Client: I have a nanobody design against the bacterial small ribosomal subunit protein bS16.

The target: MAVKIRLQRYGSKKRPFYRLVAADSRNKRDGRYLEIIGTYNPLTEPATVKIDEDKAQRWLAEGAQVTDTVKNLFKNAGITKKVN

The starting design: QVQLQESGGGLVQAGGSLRLSCAASGHTFRISLMGWFRQAPGKEREFVGAIRRSGSRTSYADSVKDRFTISRDNAKNTVYLEMNNLKPEDTAVYYCAADDQIVLAPGDPSAWAYWGQGTQVTVSS

Computed backbone of the complex, before any changes:
């Protein structure tokens, strides 16, 4: 099973929120997910991002791919795949 | 539940130094991020700085960068704010805050789950 970490839209049309999720790469963008890793609230200035670092590291260590948007979020958070 | 208790506030002359402490108790293993906010009378609560559980990554508001230092003692579940070269505009109630997750752009107080009661810092000119 190939896993991708991506943003999933959550909330309403007028008040969008996003979840950072680990999901099977075959699932659609707003479909099922395996685990919630964090949240993204675009309604604050600047936008608020929360990330569970332990969960993020675990999925990266298991070979999860990331979307371009998540790659930027992880880069800004200083989250990189641990190697040893 | 996590409880946070600040200490170390007081009156200090401009140019002086002060060290604040925040002791965490309860389910402290859940905390990924600890930090400080401050609130001057009539103003909104303002982000000061934050430190991760690992202790290797810190962030600071531009207004306090190079004057304030955040550190932590994991054995005591305590975070410190060392304030140097204090200015009258640093006068505020200082609040300890914590969260289970890393918070990017941490300036939004509503993003933080746990809060202390605050400690007053007054910097005289």
């Amino acid at each position: 099973m190939a896993v991708k970490i991506r943003l999933q839209r959550y909330g309403s049309k007028k008040r969008p929120f996003y979840r950072l999720v680990a999901a099977d790469s075959r699932n659609k963008r707003d479909g099922r997910y395996l685990e919630i890793i964090g949240t993204y609230n675009p309604l604050t200035e600047p936008a608020t991002v929360k990330i569970d670092e332990d969960k993020a590291q675990r999925w990266l260590a298991e070979g999860a791919q990331v979307t371009d948007t998540v790659k930027n979020l992880f880069k800004n958070a200083g989250i990189t795949k641990k190697v040893n | 539940q996590v409880q946070l208790q600040e200490s170390g506030g007081g009156l200090v002359q401009a140019g002086g130094s002060l060290r604040l402490s925040c002791a965490a108790s309860g389910h402290t293993f859940r905390i990924s991020l600890m930090g400080w906010f401050r609130q001057a009378p009539g103003k909104e609560r303002e982000f000061v700085g934050a430190i991760r559980r690992s202790g290797s990554r810190t962030s600071y508001a531009d207004s306090v960068k190079d004057r304030f230092t955040i550190s932590r003692d994991n054995a005591k579940n305590t975070v410190y704010l060392e304030m140097n070269n204090l200015k009258p505009e640093d006068t505020a109630v200082y609040y300890c805050a914590a969260d289970d997750q890393i918070v990017l752009a941490p300036g939004d107080p509503s993003a933080w789950a746990y809060w202390g009661q605050g400690t007053q810092v007054t910097v005289s000119s």

How does it sit?

Consultant: All structures and outcomes here are predictions, not measurements. Numbering runs sequentially along each chain, with no antibody scheme.

CDR3 lies along a target strand, with the backbones of I102 and L104 hydrogen-bonded to the target's I51 and V49. The binder's D99, Q101, V103 and A111 gather around target K50, while A105 rests on target P46. From CDR2, R52 and R53 form salt bridges with the target's E53 and D54, and R52 and R57 hydrogen-bond to the backbone around target A77. This design is the current lead until a variant beats it.

Client: Does R57Y/I102V/L104V tend to improve or spoil binding?

Consultant: It is predicted to spoil it badly, leaving no reliable pose. In the lead, I102 lies against the target's E53 and I79, and L104 against V49, N76 and A77. Valines may underfill that surface, but R57's hydrogen bonds are also at stake, so no single mutation takes the blame.

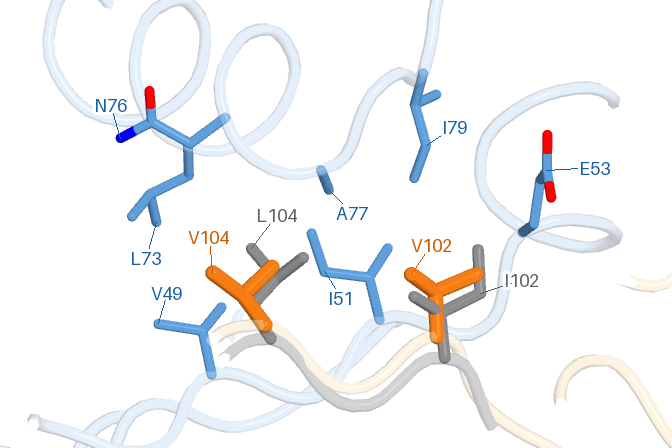
L104V and I102V near target V49, I51 and I79, with old side chains gray, new ones orange and target residues blue. Throughout, dashed lines are the polar contacts of just the one model drawn; the text goes by what most predictions agree on, which may be fewer bonds.

Client: Does R52L/Q101H/P106A retain less affinity than the current lead?

Consultant: Yes, less is predicted, and its placement is uncertain. Leucine cannot reproduce R52's salt bridge to target E53, which may matter. However, Q101 also changes where it meets target K50, I51 and D52, as does P106, which has no consistent contact.

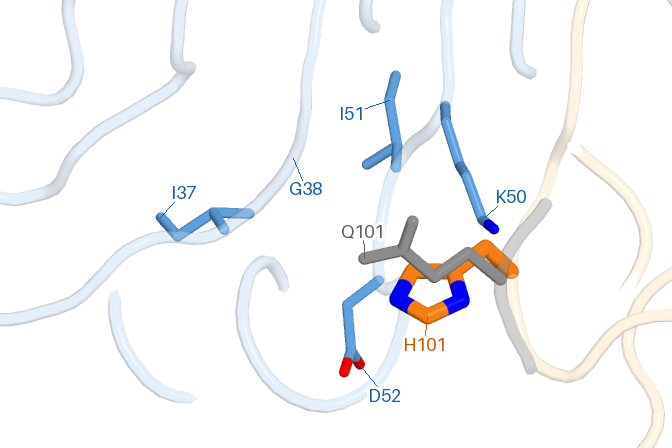
Q101H beside target K50, I51 and D52.

Client: Is R52I/D99R/Q101F harmful or helpful to the complex?

Consultant: Very harmful in the model, with no dependable pose. It removes the acid and base that pair with target K50 and E53, and adds a bulky ring at 101. Arginine at 99 would plausibly repel K50, though the effects cannot be separated.

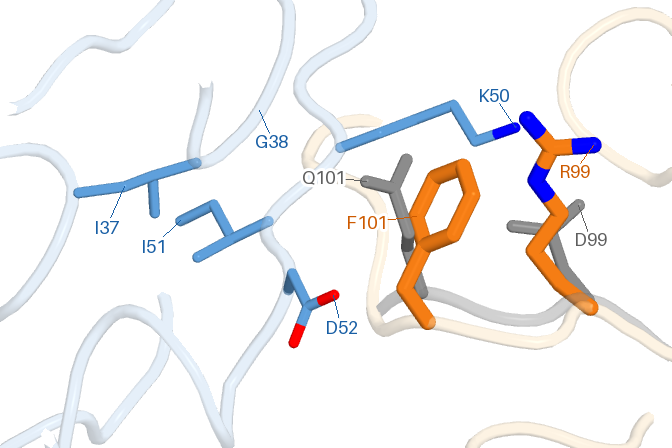
Q101F and D99R, laid onto the lead's pose, near target K50 and D52.

Client: Does I102D improve binding or spoil it?

Consultant: The prediction is much poorer binding, without a settled pose. Aspartate would put a negative charge beside the target's acidic E53 and give up nonpolar contact with I79. I infer that this spot needs a hydrophobic side chain.

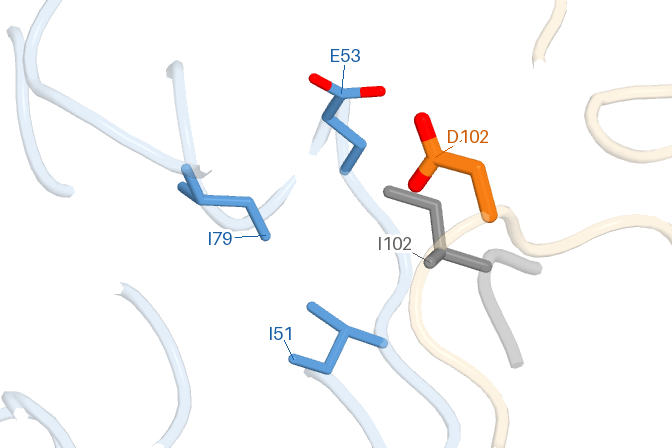
I102D, laid onto the lead's pose, near target I51, E53 and I79.

Client: Does D99S hold less affinity than the lead?

Consultant: Yes, far less is expected, and the model cannot place it reliably. Serine is short and uncharged, so the salt bridge from CDR3 to target K50 is the likely loss.

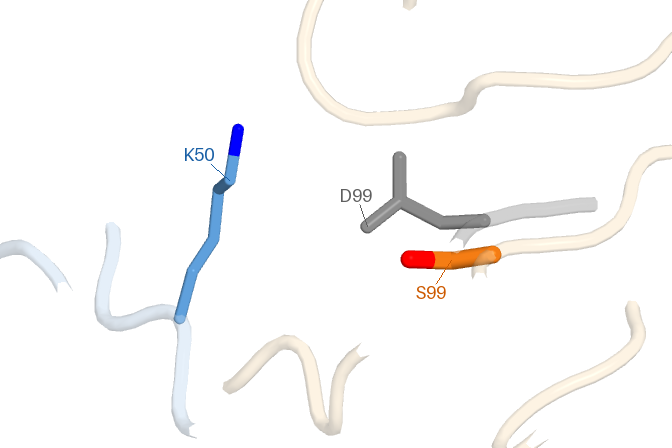
D99S beside target K50.

Client: Is D99N harmful or helpful?

Consultant: Very harmful, as predicted binding goes, and again the pose is unresolved. Asparagine has nearly aspartate's shape and can still hydrogen-bond, which suggests that target K50 needs the charge itself.

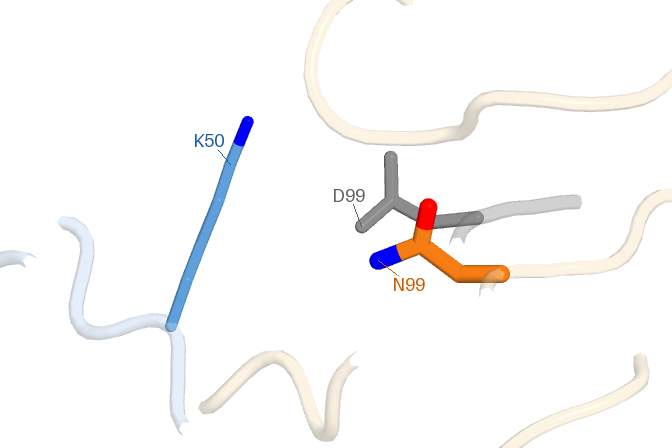
D99N beside target K50.

Client: Does D108E tend to improve or spoil binding?

Consultant: It seems to do neither in the prediction, so the lead stays. In CDR3, D108 only grazes the target's T44 and T48, while the longer glutamate rests against T44. Elsewhere, R52 settles closer against target A77, but R53 loses its salt bridge and R57 its hydrogen bond to A77. These shifts may offset each other.

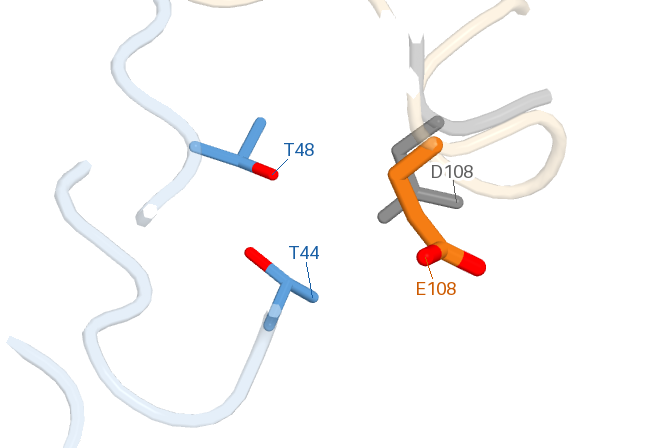
D108E near target T44 and T48.

Client: Does V103K retain less affinity?

Consultant: Yes, much less by prediction, with no trustworthy pose. V103 lies against target K50, whose long hydrocarbon stem suits a nonpolar neighbour. A lysine there probably sets one positive charge against another.

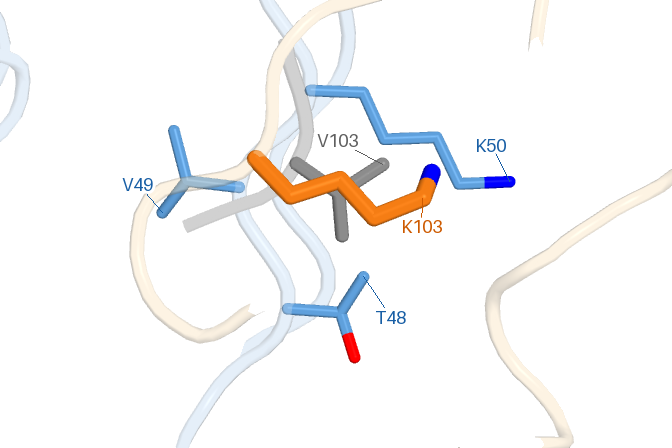
V103K near target T48, V49 and K50.

Client: Is Q101E harmful or helpful?

Consultant: Harmful, the model says. Glutamate keeps glutamine's contacts with target K50, I51 and D52, and even adds a salt bridge to K50. But it also comes close to the negative D52, and that repulsion may outweigh the new pairing.

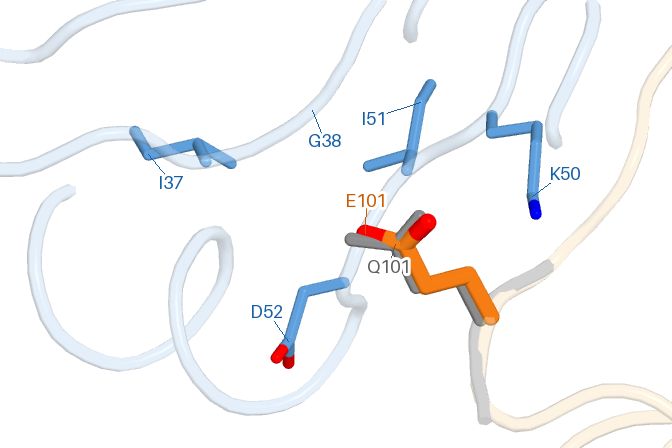
Q101E beside target K50, I51 and D52.

Client: Does R52T/Q101S/A111V improve or spoil binding?

Consultant: It is expected to spoil it severely, and no clear pose emerges. Threonine forfeits R52's charge, serine offers less surface at 101, and valine adds bulk where A111's backbone bonds to target K50. Any of these could contribute.

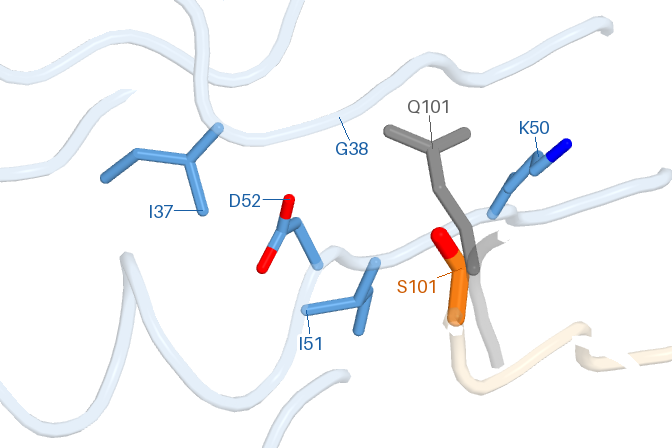
Q101S beside target K50, I51 and D52.

Client: Does V103I retain less affinity than the lead?

Consultant: No, it is predicted to hold far more, and it becomes the current lead. Isoleucine lies against target K50 just as valine does, so the contacts alone don't explain the size of the gain. Its extra carbon may cover the lysine's stem more snugly.

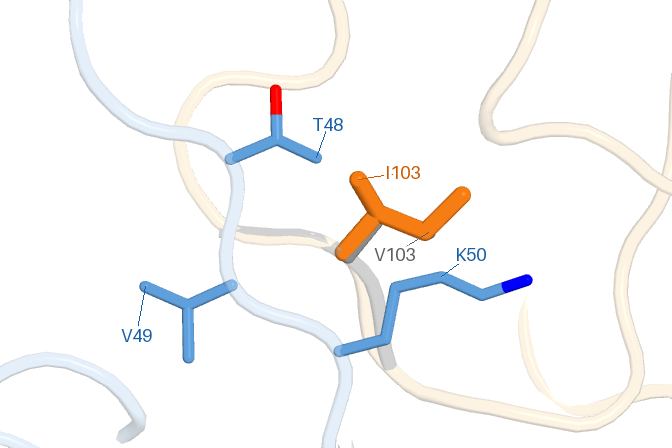
V103I near target T48, V49 and K50.

Client: Is D108V harmful or helpful on top of that?

Consultant: Helpful in the prediction, so the lead now carries V103I/D108V. Where aspartate only brushes the target, valine nestles against its T44 and P46. The threonine methyl and proline ring probably suit a nonpolar partner better than either acid tried here.

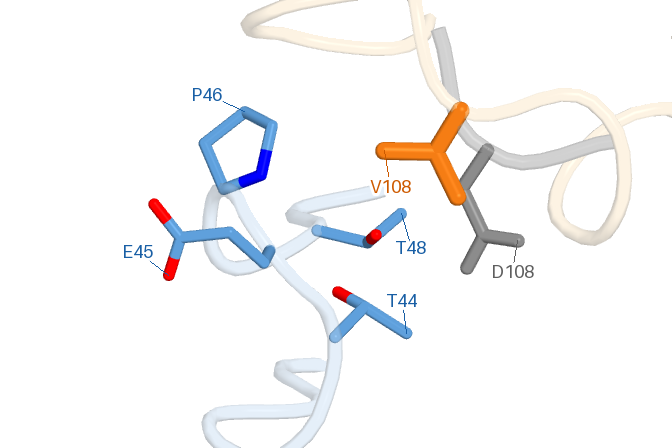
D108V near target T44, P46 and T48.

Client: Does D99Y/I102Q/S110A tend to improve or spoil binding?

Consultant: Modelled binding is far worse, and the pose is unreliable. The variant gives up the acid facing target K50 and makes the residue against target I79 polar. Both resemble earlier costly mutations. S110 only skims target T44, and its share is unknown.

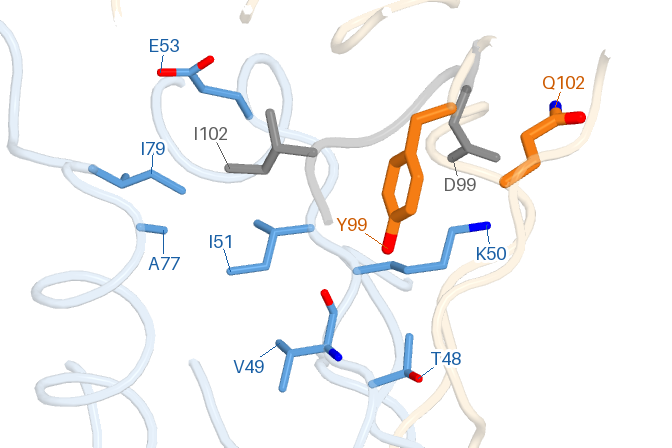
I102Q and D99Y, laid onto the lead's pose, near target K50, I51 and I79.

Client: Does Q101H alone retain less affinity?

Consultant: No, predicted affinity is about the same, and the lead is unchanged. Histidine covers target K50, I51 and D52 as glutamine does. Being polar and mostly uncharged, it presumably avoids glutamate's conflict with D52.

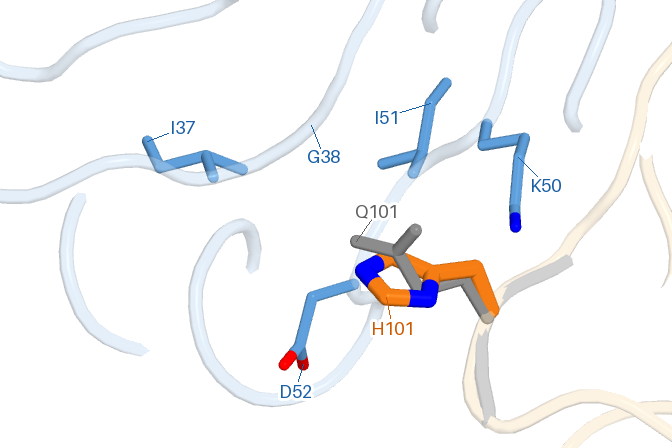
Q101H beside target K50, I51 and D52.

Client: Is R53E harmful or helpful?

Consultant: Neither; it is computed to be roughly neutral and is not kept. The binder's R53 pairs with target D54, whereas the glutamate finds no lasting contact. That CDR2 salt bridge apparently contributes little, perhaps because water competes for it.

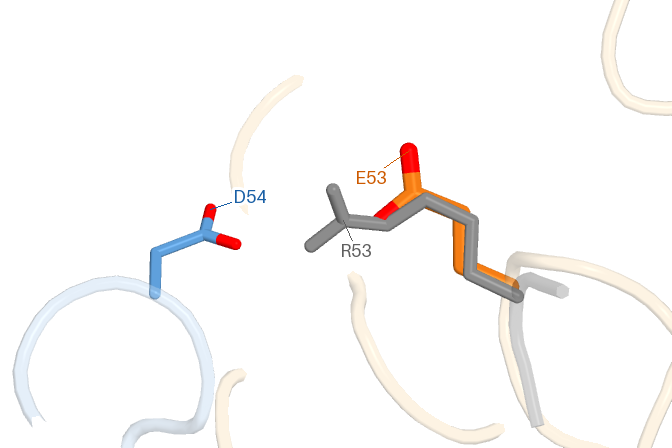
The binder's R53E near target D54.

Client: Does D99V improve or spoil binding?

Consultant: It spoils predicted binding heavily. Valine hardly reaches target K50, the salt bridge is gone, and the binder's I103 loses its contact with K50 too. This suggests that D99 also holds the lysine where I103 can meet it.

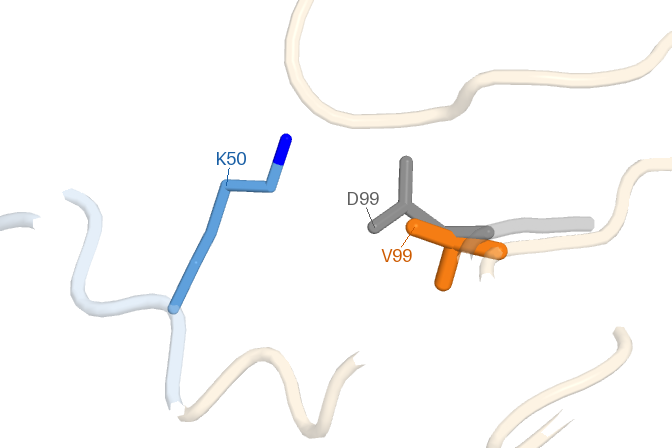
D99V beside target K50.

Client: Does I102S/L104T/A111I retain less affinity?

Consultant: Yes, far less is expected, with no convincing pose. Smaller, polar residues at 102 and 104 would surrender hydrophobic contact with target I79, V49 and A77, while isoleucine at 111 might crowd K50. Their separate costs are unknown.

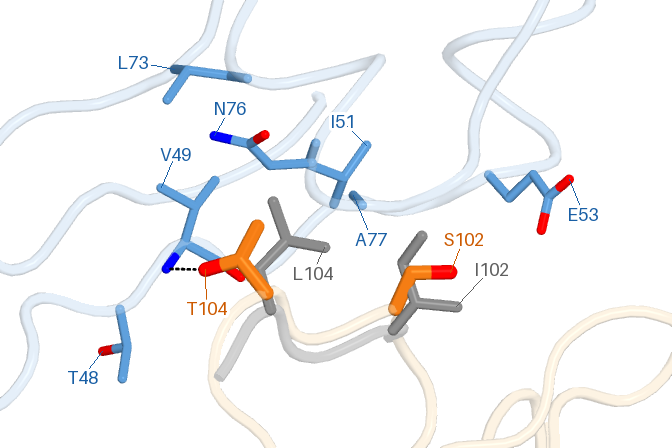
L104T and I102S near target V49, I51 and A77.

Client: Is Q101H/A105G/P106A harmful or helpful?

Consultant: Helpful, by prediction, and all three mutations enter the current lead. H101 keeps glutamine's contacts. A105's packing on target P46 gives way to glycine's light touch on P46, A47 and T48, position 106 still has no regular partner, and R57 loses its bond to target A77.

These contacts don't explain the gain. Since Q101H alone is neutral, the other mutations may let CDR3 settle more comfortably, but neither is tested alone.

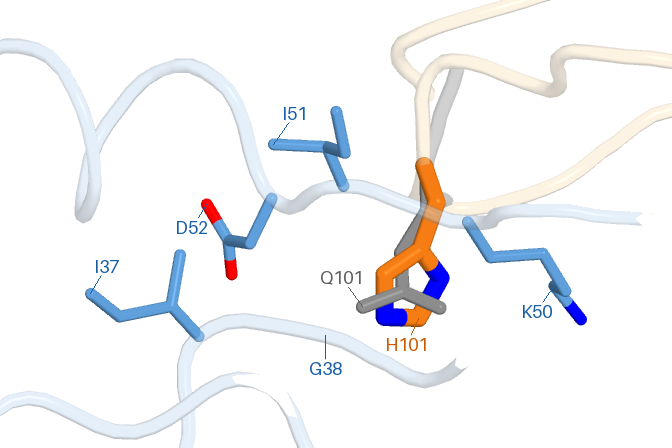
Q101H beside target K50, I51 and D52.

Client: Does R53Q/V108T/A111S tend to improve or spoil binding?

Consultant: It is predicted to spoil it, so the lead stands. Q53 loses the bridge to target D54, although the binder's S54 gains a hydrogen bond to target E53. T108 only grazes target T44 and T48, where valine sits against both and P46. S111 keeps the backbone bond to K50 but loses alanine's contact with T48. Given the neutral R53E, the lost packing seems the likelier cause.

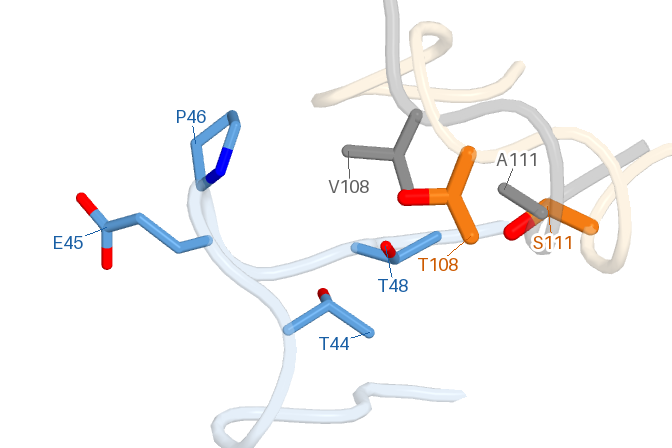
V108T and A111S near target T44, P46 and T48.

Client: Which design comes out best overall?

Consultant: The one carrying Q101H/V103I/A105G/P106A/D108V. Its predicted binding is far better than the starting design's, and its interface is modelled with confidence.

Its sequence: QVQLQESGGGLVQAGGSLRLSCAASGHTFRISLMGWFRQAPGKEREFVGAIRRSGSRTSYADSVKDRFTISRDNAKNTVYLEMNNLKPEDTAVYYCAADDHIILGAGVPSAWAYWGQGTQVTVSS

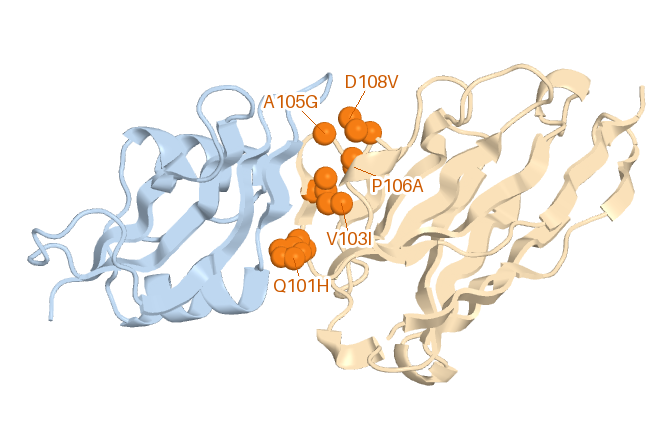
The whole final complex, with the target pale blue, the binder pale orange and side chains that differ from the start as orange spheres.

Client: So what does this target want from a binder?

Consultant: The predictions favor a CDR3 that pairs its backbone with the target's V49 and I51 and surrounds K50. That means aspartate at binder position 99, isoleucine at 103, and glutamine or histidine at 101. They also favor hydrophobic side chains on either side: I102 against target I79, L104 against V49 and A77, and V108 against T44, P46 and T48. Glycine at 105 and alanine at 106 are favored as part of a set.

Keeping L104, A111 and R52 looks prudent, though they are only ever replaced alongside other mutations. R53's salt bridge appears dispensable.

The predictions argue against removing the charge at 99, putting lysine at 103 beside target K50, or placing an acid at 101 or 102, next to the target's own D52 and E53.